User: The target is a bacterial winged helix DNA-binding domain-containing protein.

Target sequence: MFKELNPILHSQLRLAIMSILLTVEEAEFVYLKEKTQSTAGNLSVQLDKLSEAGYIEVEKSFVGKRPRTACRITAGGRKAMEEYVETLKEYLSGL

Starting antibody Fv: VH: QVQLLESGGGLVQPGGSLRLSCAASGFEFSYKPMSWVRQAPGKGLEWVSGIKGILDFTYYADSVKGRFTISRDNSKNTLYLQMNSLRAEDTAVYYCARAMIKVSTDEGYAYWGQGTLVTVSS VL: QSVLTQPPSASGTPGQRVTISCSGSSSNIGGYDVSWYQQLPGTAPKLLIYKNNNRPSGVPDRFSGSKSGTSASLAISGLQSEDEADYYCSAYDSSIGFYVFGGGTKLTVL

Co-folded model of the target and the binder:
Amino acid sequence: MFKELNPILHSQLRLAIMSILLTVEEAEFVYLKEKTQSTAGNLSVQLDKLSEAGYIEVEKSFVGKRPRTACRITAGGRKAMEEYVETLKEYLSGL
Amino acid sequence: QVQLLESGGGLVQPGGSLRLSCAASGFEFSYKPMSWVRQAPGKGLEWVSGIKGILDFTYYADSVKGRFTISRDNSKNTLYLQMNSLRAEDTAVYYCARAMIKVSTDEGYAYWGQGTLVTVSS
Amino acid sequence: QSVLTQPPSASGTPGQRVTISCSGSSSNIGGYDVSWYQQLPGTAPKLLIYKNNNRPSGVPDRFSGSKSGTSASLAISGLQSEDEADYYCSAYDSSIGFYVFGGGTKLTVL
């Protein structure tokens, strides 16, 4: 019997965001928008969902007058991604 | 304060083996891009091998493919390079290096160890 | 043979501006950002320039970089004696799947 894939992570955009955040110390909103080729509105909604789940931390600040949003994966987010990948491997192996 | 410390270098005969280690501290080590880069005496830098991502995909320079194996233990914050079938031309200082610190700096090796010398001679 | 091509040496006198070129291909510099490293004698390389023209904290503003097409350049203005070092360019290469280096340029301050 296949385990459920984590529905917070089972989204093309949210999975891409988390995959990027696993390999860097932090990522700015502008970078995430570019690399995921998403709209600013959609990206903002998905970051809110990841933050609400406790998988990322979002830091808002300013560079001069321009707002800056930076994201970092949490220990919980890293563990959730590890579990997601292990579950996906079961799906791909056929059990 | 990021620190990378290589160990395991030494003198070895052609055809022999060595295992290099790189102990990492001061950052979240798991899944980050890491590389081994070497420098033969009096020569330039040569990328040797890399590992990255949640699946720890591995990459090798043609000059070492089939002879060297990169790996890491994320629970011990340690990167490894297993070097087999060593040749005289593998003589070099071997550095471990960490790529990317923040995504505004999405390329390059920001942190380097001090290196460990591998000498392959009869 | 290094994947990226640099002149083997360069020189200048204190106060002058020197440049170091780096030539690549569409699989590396043509599609990806360039970084530069300074290596002082007996030490590990140090990141000097990233993302073509950005300086890490602690790198003086007399170091600058540029990129055009499949080539890049490091410029050092107001040359100082402590700038005497080896300089390497680097970029991601899509055919290899990781970063590659130039052959290095030995800068002598006269």

Advisor: All structures and binding outcomes discussed here are computed predictions, and none has been measured.

User: With each chain numbered sequentially, what does VH A99P + V103A do in CDR-H3?

Advisor: It ranks higher and becomes the baseline. VH V103 only grazes target E26, A27, E28 and Y31, whereas alanine rests against target V24, A27 and Y31 and forms a backbone hydrogen bond with E26. The smaller side chain may let the loop settle closer. VH position 99 has no lasting target contact either way, but proline could shape the loop, so neither substitution gets sole credit.

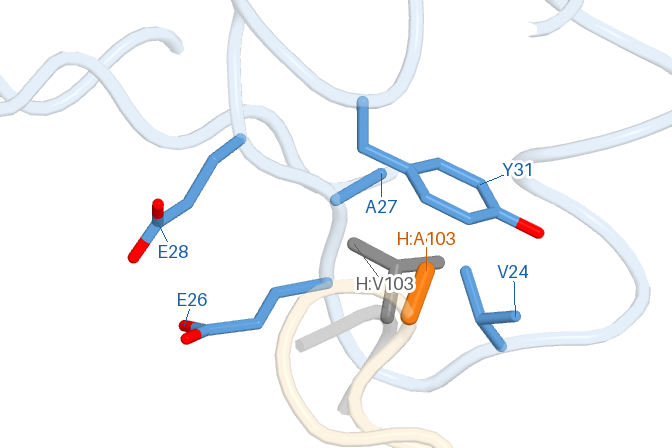
VH V103A near target V24, E26, A27, E28 and Y31, with the old side chain gray, the new one orange and target residues blue. These views use one predicted model apiece and draw its polar contacts as dashes; some don't hold up in repeat predictions, and the text doesn't count them.

User: What about VH I101L, in the same loop?

Advisor: This variant ranks higher and is carried forward. Both residues lie against target E25 and share a backbone hydrogen bond with it, but leucine also reaches target V24. Moving the side-chain branch farther from the backbone probably suits that hydrophobic neighbor.

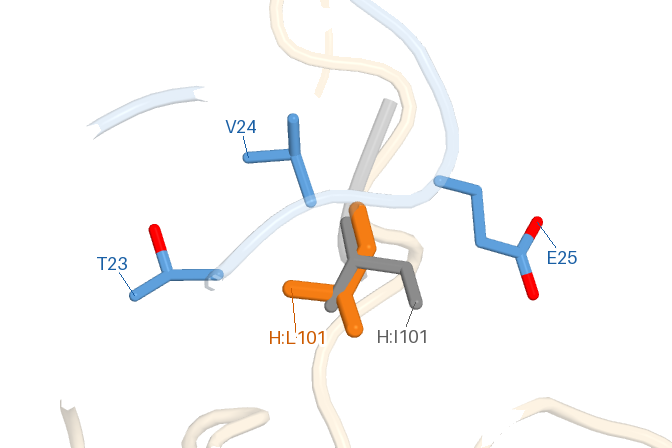
VH I101L beside target T23, V24 and E25.

User: How does VH I54F + K102E + A103F + S104R fare?

Advisor: It ranks far lower. In the baseline, VH I54 in CDR-H2 nestles among the target's helical residues L22, M81, E82 and V85. In CDR-H3, VH K102 meets target E26, VH A103 meets target V24, E26 and Y31, and VH S104 meets target E28. The variant cannot be placed reliably, so its contacts are unknown. Added bulk or a negative charge near the acidic target loop could be responsible.

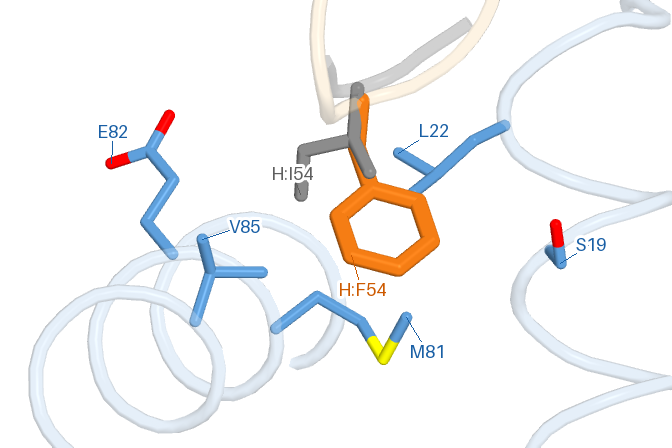
VH I54F with target S19, L22, M81, E82 and V85.

User: And VH I54N + K102W?

Advisor: The pair ranks far lower, with no dependable binding arrangement predicted. Asparagine puts a polar amide where isoleucine covers the hydrophobic target residues L22, M81 and V85. Tryptophan replaces a flexible, positive side chain beside target E26 with a bulky ring. Either could plausibly hurt.

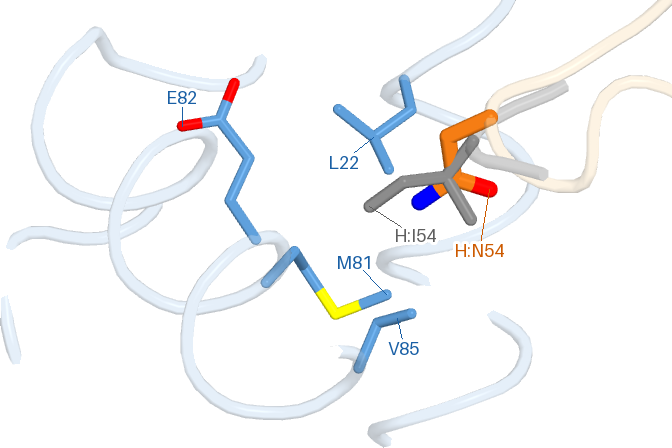
VH I54N, laid onto the baseline pose, with target L22, M81, E82 and V85.

User: What happens with VL Y99N, in CDR-L3?

Advisor: The ranking is about unchanged, and the baseline stays. Neither tyrosine nor asparagine engages the target consistently, which may be why losing the ring matters little.

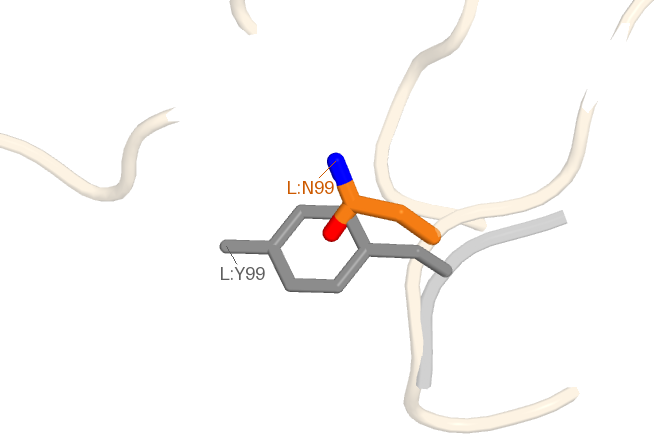
VL Y99N, with no target residue close enough to draw.

User: How about VH P33V, in CDR-H1?

Advisor: It ranks lower. Proline sits against target T23, while valine only brushes it. The proline ring probably supplies both a compact contact surface and a backbone restraint that valine cannot reproduce.

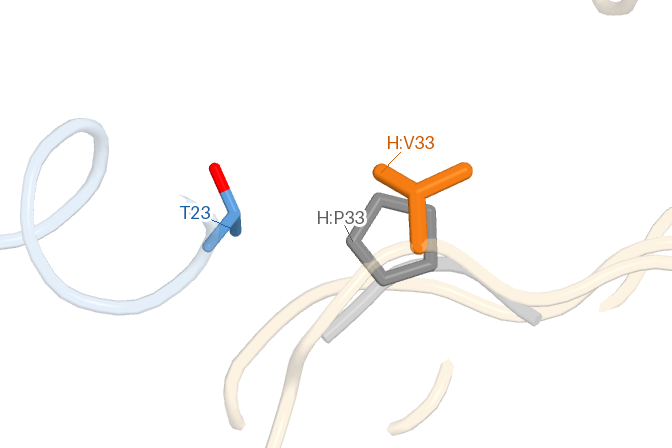
VH P33V beside target T23.

User: Where does VH E28D + I54V land?

Advisor: Far lower than the baseline. Each side chain loses a carbon. In CDR-H1, VH D28 keeps the salt bridge to target R78 but gives up glutamate's packing against it. VH V54 still contacts target L22 and V85 but no longer M81 or E82. Reach seems to matter even when the chemistry is conserved, though the two effects cannot be separated.

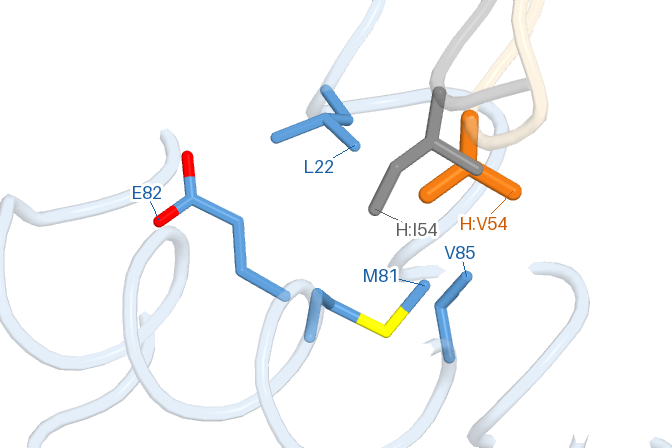
VH I54V with target L22, M81, E82 and V85.

User: What does VH I54F do by itself?

Advisor: It ranks far lower, and no trustworthy pose emerges. Phenylalanine is hydrophobic too, but its broad, rigid ring may not fit where isoleucine meets target L22, M81, E82 and V85. This substitution alone is enough for a large drop, although that does not show its earlier companions to be harmless.

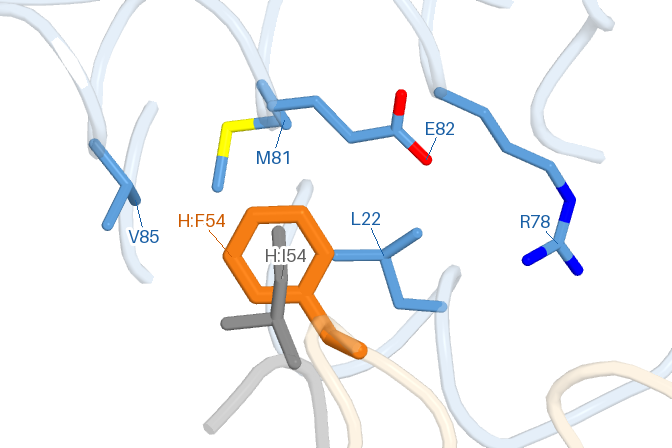
VH I54F with target L22, R78, M81, E82 and V85.

User: And VH G53Q, next door in CDR-H2?

Advisor: That variant ranks far lower. Glycine lightly touches target T23. Glutamine makes only glancing contact with target S19 and T23, while VH L101 loses its packing on target V24. A side chain here may crowd the interface or disfavor a turn that glycine allows, with effects extending to CDR-H3.

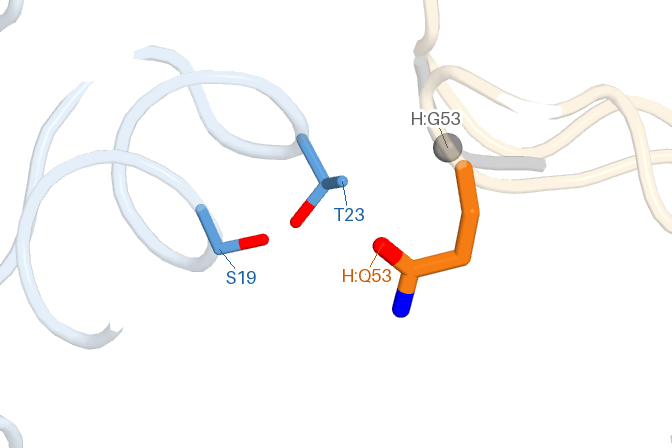
VH G53Q near target S19 and T23.

User: What is the result for VH E28T + I54L?

Advisor: It ranks lower. The short, neutral threonine loses the salt bridge to target R78 and hardly reaches it. Leucine keeps target L22, M81 and V85 but loses E82, and VH K102 also comes away from target E26. Both the missing charge and the altered branching could contribute.

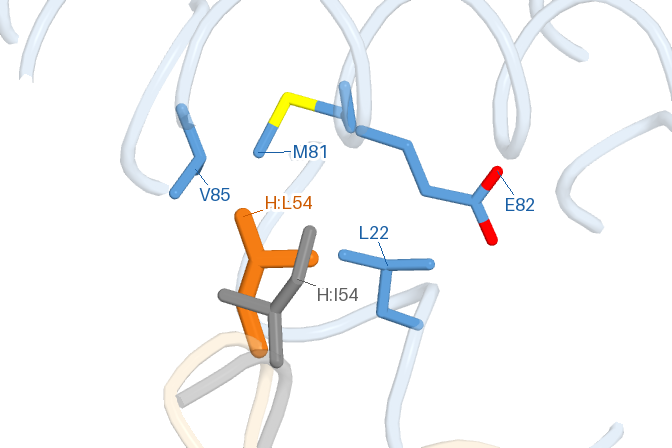
VH I54L among target L22, M81, E82 and V85.

User: How does VH F57S + M100R with VL S95I + Y99N compare?

Advisor: It ranks higher, and all four substitutions enter the baseline. None of the old residues contacts the target steadily, and among the new ones only VH R100 in CDR-H3 even skims it, at E25. Elsewhere, VH K102 trades packing on target E26 for a salt bridge with E25, and VH A103 gains packing on target E28 while losing its backbone hydrogen bond to E26.

Extra positive charge may suit this acidic loop, but the changes in CDR-H2 and CDR-L3 could also act indirectly. VL Y99N makes little difference alone, and the others are not isolated.

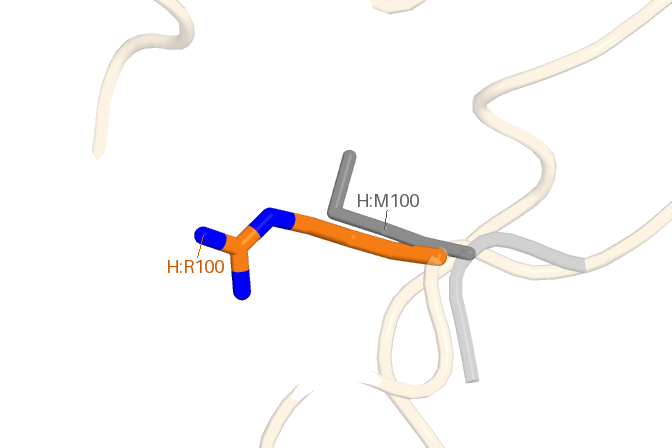
VH M100R, with no target residue near enough to be shown.

User: What comes of VH Y31K + S104P?

Advisor: The variant ranks lower. VH Y31 in CDR-H1 lies against target L22, R78 and E82 and hydrogen-bonds to E82, whereas lysine contacts target L22 and T23. VH P104 keeps serine's contact with the target's own Y31 and adds target E28.

Other contacts shift too. VH A103 regains its backbone bond to target E26 and packs against A27, while VH K102 returns to target E26 and loses the E25 salt bridge. VH P33 loses target T23, and VH I54 loses target V85. The gains along the loop apparently fail to offset the losses, many of them on the helices.

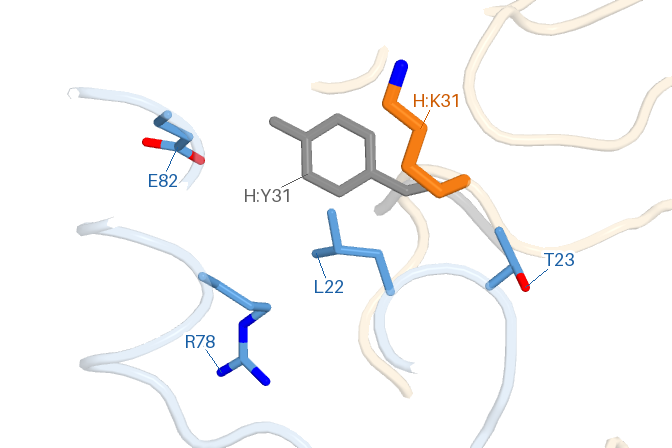
VH Y31K with target L22, T23, R78 and E82.

User: What about VH I54L + VL P56A?

Advisor: This combination ranks lower. Leucine again keeps target L22, M81 and V85 without E82, and VH L101 loses a backbone hydrogen bond that it makes to target E26 in the current baseline. VL position 56, in CDR-L2, has no regular target contact before or after. Since both variants containing VH I54L drop, leucine's shape is the likelier cause, though neither isolates it.

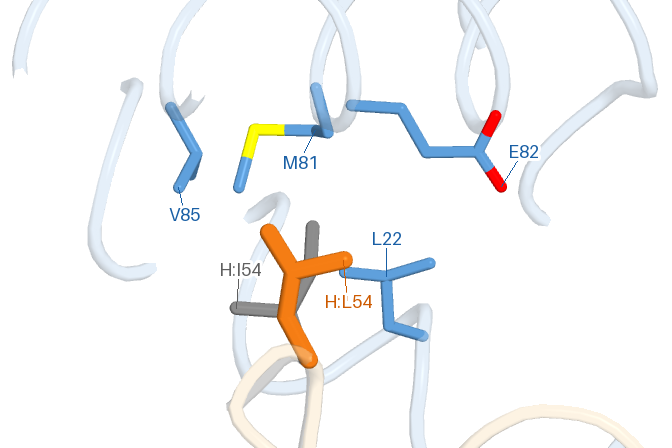
VH I54L beside target L22, M81, E82 and V85.

User: How does VH L55P, in CDR-H2, turn out?

Advisor: It ranks lower. Leucine's faint contact with target V85 and K89 disappears. So do the backbone bond from VH L101 to target E26 and the packing of VH A103 on target E28. Proline may bend CDR-H2 enough to alter how the whole antibody sits.

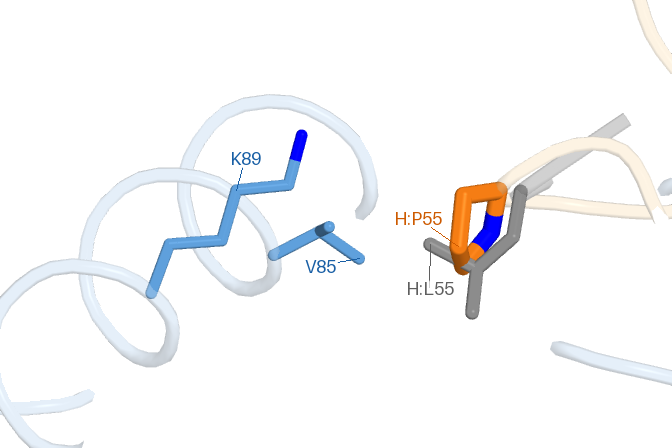
VH L55P near target V85 and K89.

User: And VH R98V + L101Y, in CDR-H3?

Advisor: These rank far lower together, leaving the pose uncertain. In the baseline, VH R98 forms a salt bridge with target E25, which valine cannot make. VH L101 rests on target V24 and pairs its backbone with E25 and E26, an arrangement the larger tyrosine might disturb. Either change could explain the drop.

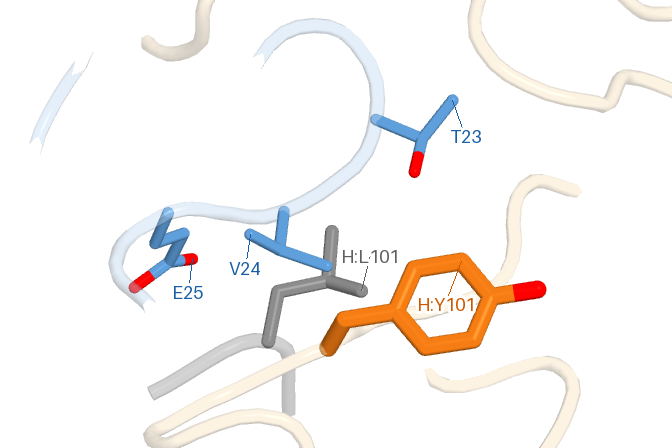
VH L101Y with target T23, V24 and E25.

User: What does VH E28S + S30G + I54V + S104N give?

Advisor: A far lower ranking, with no reliable placement on the target. Serine cannot replace the salt bridge from VH E28 to target R78, and valine shortens VH I54, as in an earlier variant that also falls sharply. Glycine might loosen CDR-H1 where VH S30 grazes target L22, and asparagine enlarges VH S104 beside target Y31. Their separate effects are unknown.

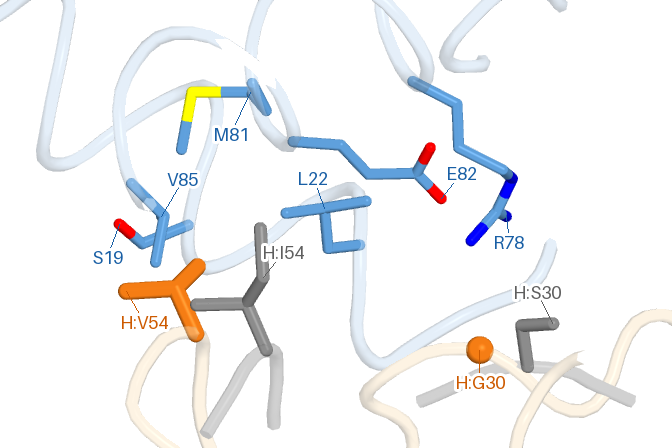
VH I54V + S30G with target S19, L22, R78, M81, E82 and V85.

User: How about VH Y31N + K32I + R98K + T105Q?

Advisor: It ranks far lower, and the modelled complex is too uncertain to assign contacts. All four original side chains can make polar interactions. In the baseline, VH Y31 hydrogen-bonds to target E82, VH K32 to the backbone of target L22, and VH T105 to target Y31, while VH R98 pairs with target E25. Asparagine removes the aromatic ring, isoleucine removes the amine, and lysine and glutamine change the geometry, so several interactions may fail together.

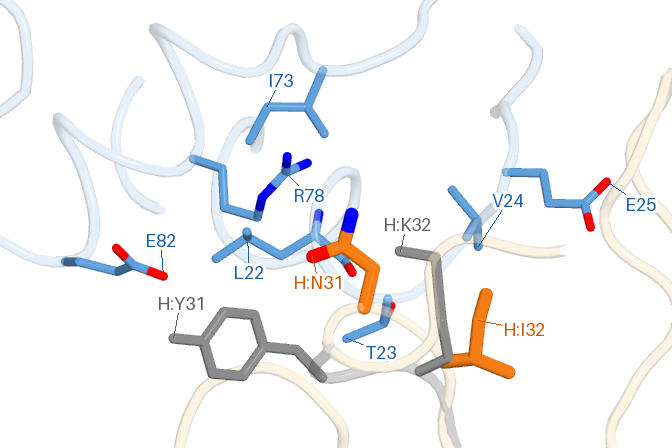
VH Y31N + K32I, laid onto the baseline pose, with target L22, T23, V24, E25, I73, R78 and E82.

User: What happens with VH L55F?

Advisor: It ranks lower. Phenylalanine packs against target V85, where leucine only brushes V85 and K89. However, VH A103 loses target E28, and VH T105 loses its hydrogen bond to target Y31. As with proline, a change here seems to unsettle CDR-H3, and closer local contact does not make up for it.

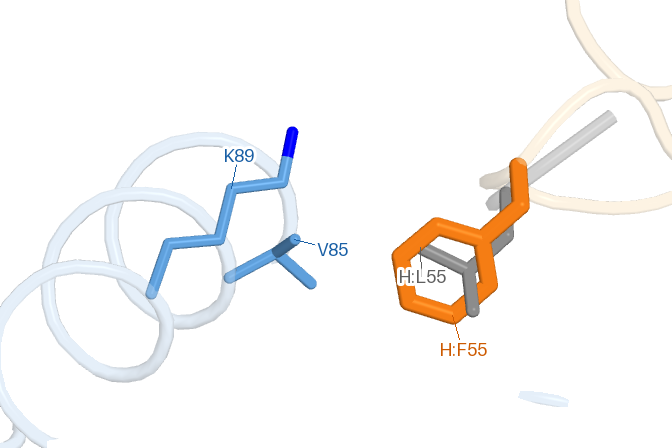
VH L55F beside target V85 and K89.

User: Which design ranks highest overall?

Advisor: The one carrying VH F57S + A99P + M100R + I101L + V103A and VL S95I + Y99N. It ranks far higher than the start, and its interface is predicted with confidence.

Its sequence: VH: QVQLLESGGGLVQPGGSLRLSCAASGFEFSYKPMSWVRQAPGKGLEWVSGIKGILDSTYYADSVKGRFTISRDNSKNTLYLQMNSLRAEDTAVYYCARPRLKASTDEGYAYWGQGTLVTVSS VL: QSVLTQPPSASGTPGQRVTISCSGSSSNIGGYDVSWYQQLPGTAPKLLIYKNNNRPSGVPDRFSGSKSGTSASLAISGLQSEDEADYYCSAYDSIIGFNVFGGGTKLTVL

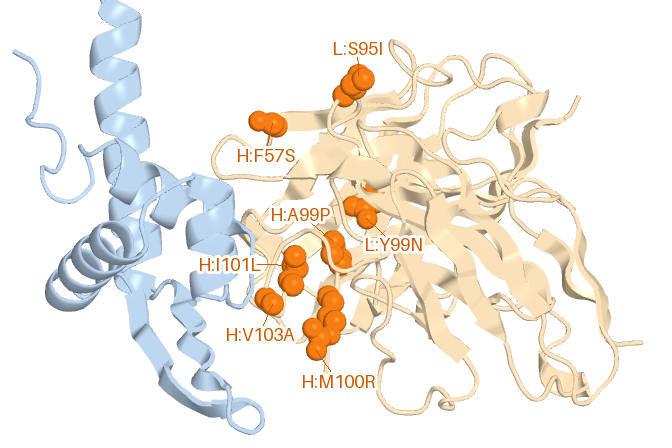
The whole final complex, with the target pale blue, the binder pale orange and side chains that differ from the start as orange spheres.

User: What does this target want from a binder?

Advisor: The predictions favor VH contacts on two neighboring surfaces. On the target helices, they favor isoleucine at VH 54 against L22, M81, E82 and V85, a long acidic side chain at VH 28 for target R78, and tyrosine at VH 31 to pack and hydrogen-bond with target E82. VH K32 donates a hydrogen bond to the target L22 backbone, and compact VH P33 covers target T23.

Along the target loop from V24 to E28, they favor leucine with backbone pairing at VH 101, a small residue at VH 103, and positive side chains at VH 98 and 102 for target E25. The small, polar VH S104 and T105 meet target Y31. Several of these preferences rest on contacts or combined substitutions rather than isolated changes.

The predictions argue against phenylalanine at VH 54, glutamine in place of VH G53, valine at VH 33, and proline or phenylalanine at VH 55. Less directly, they discourage shorter, polar or differently branched replacements for VH I54, and removing the charges that pair with target R78 and E25.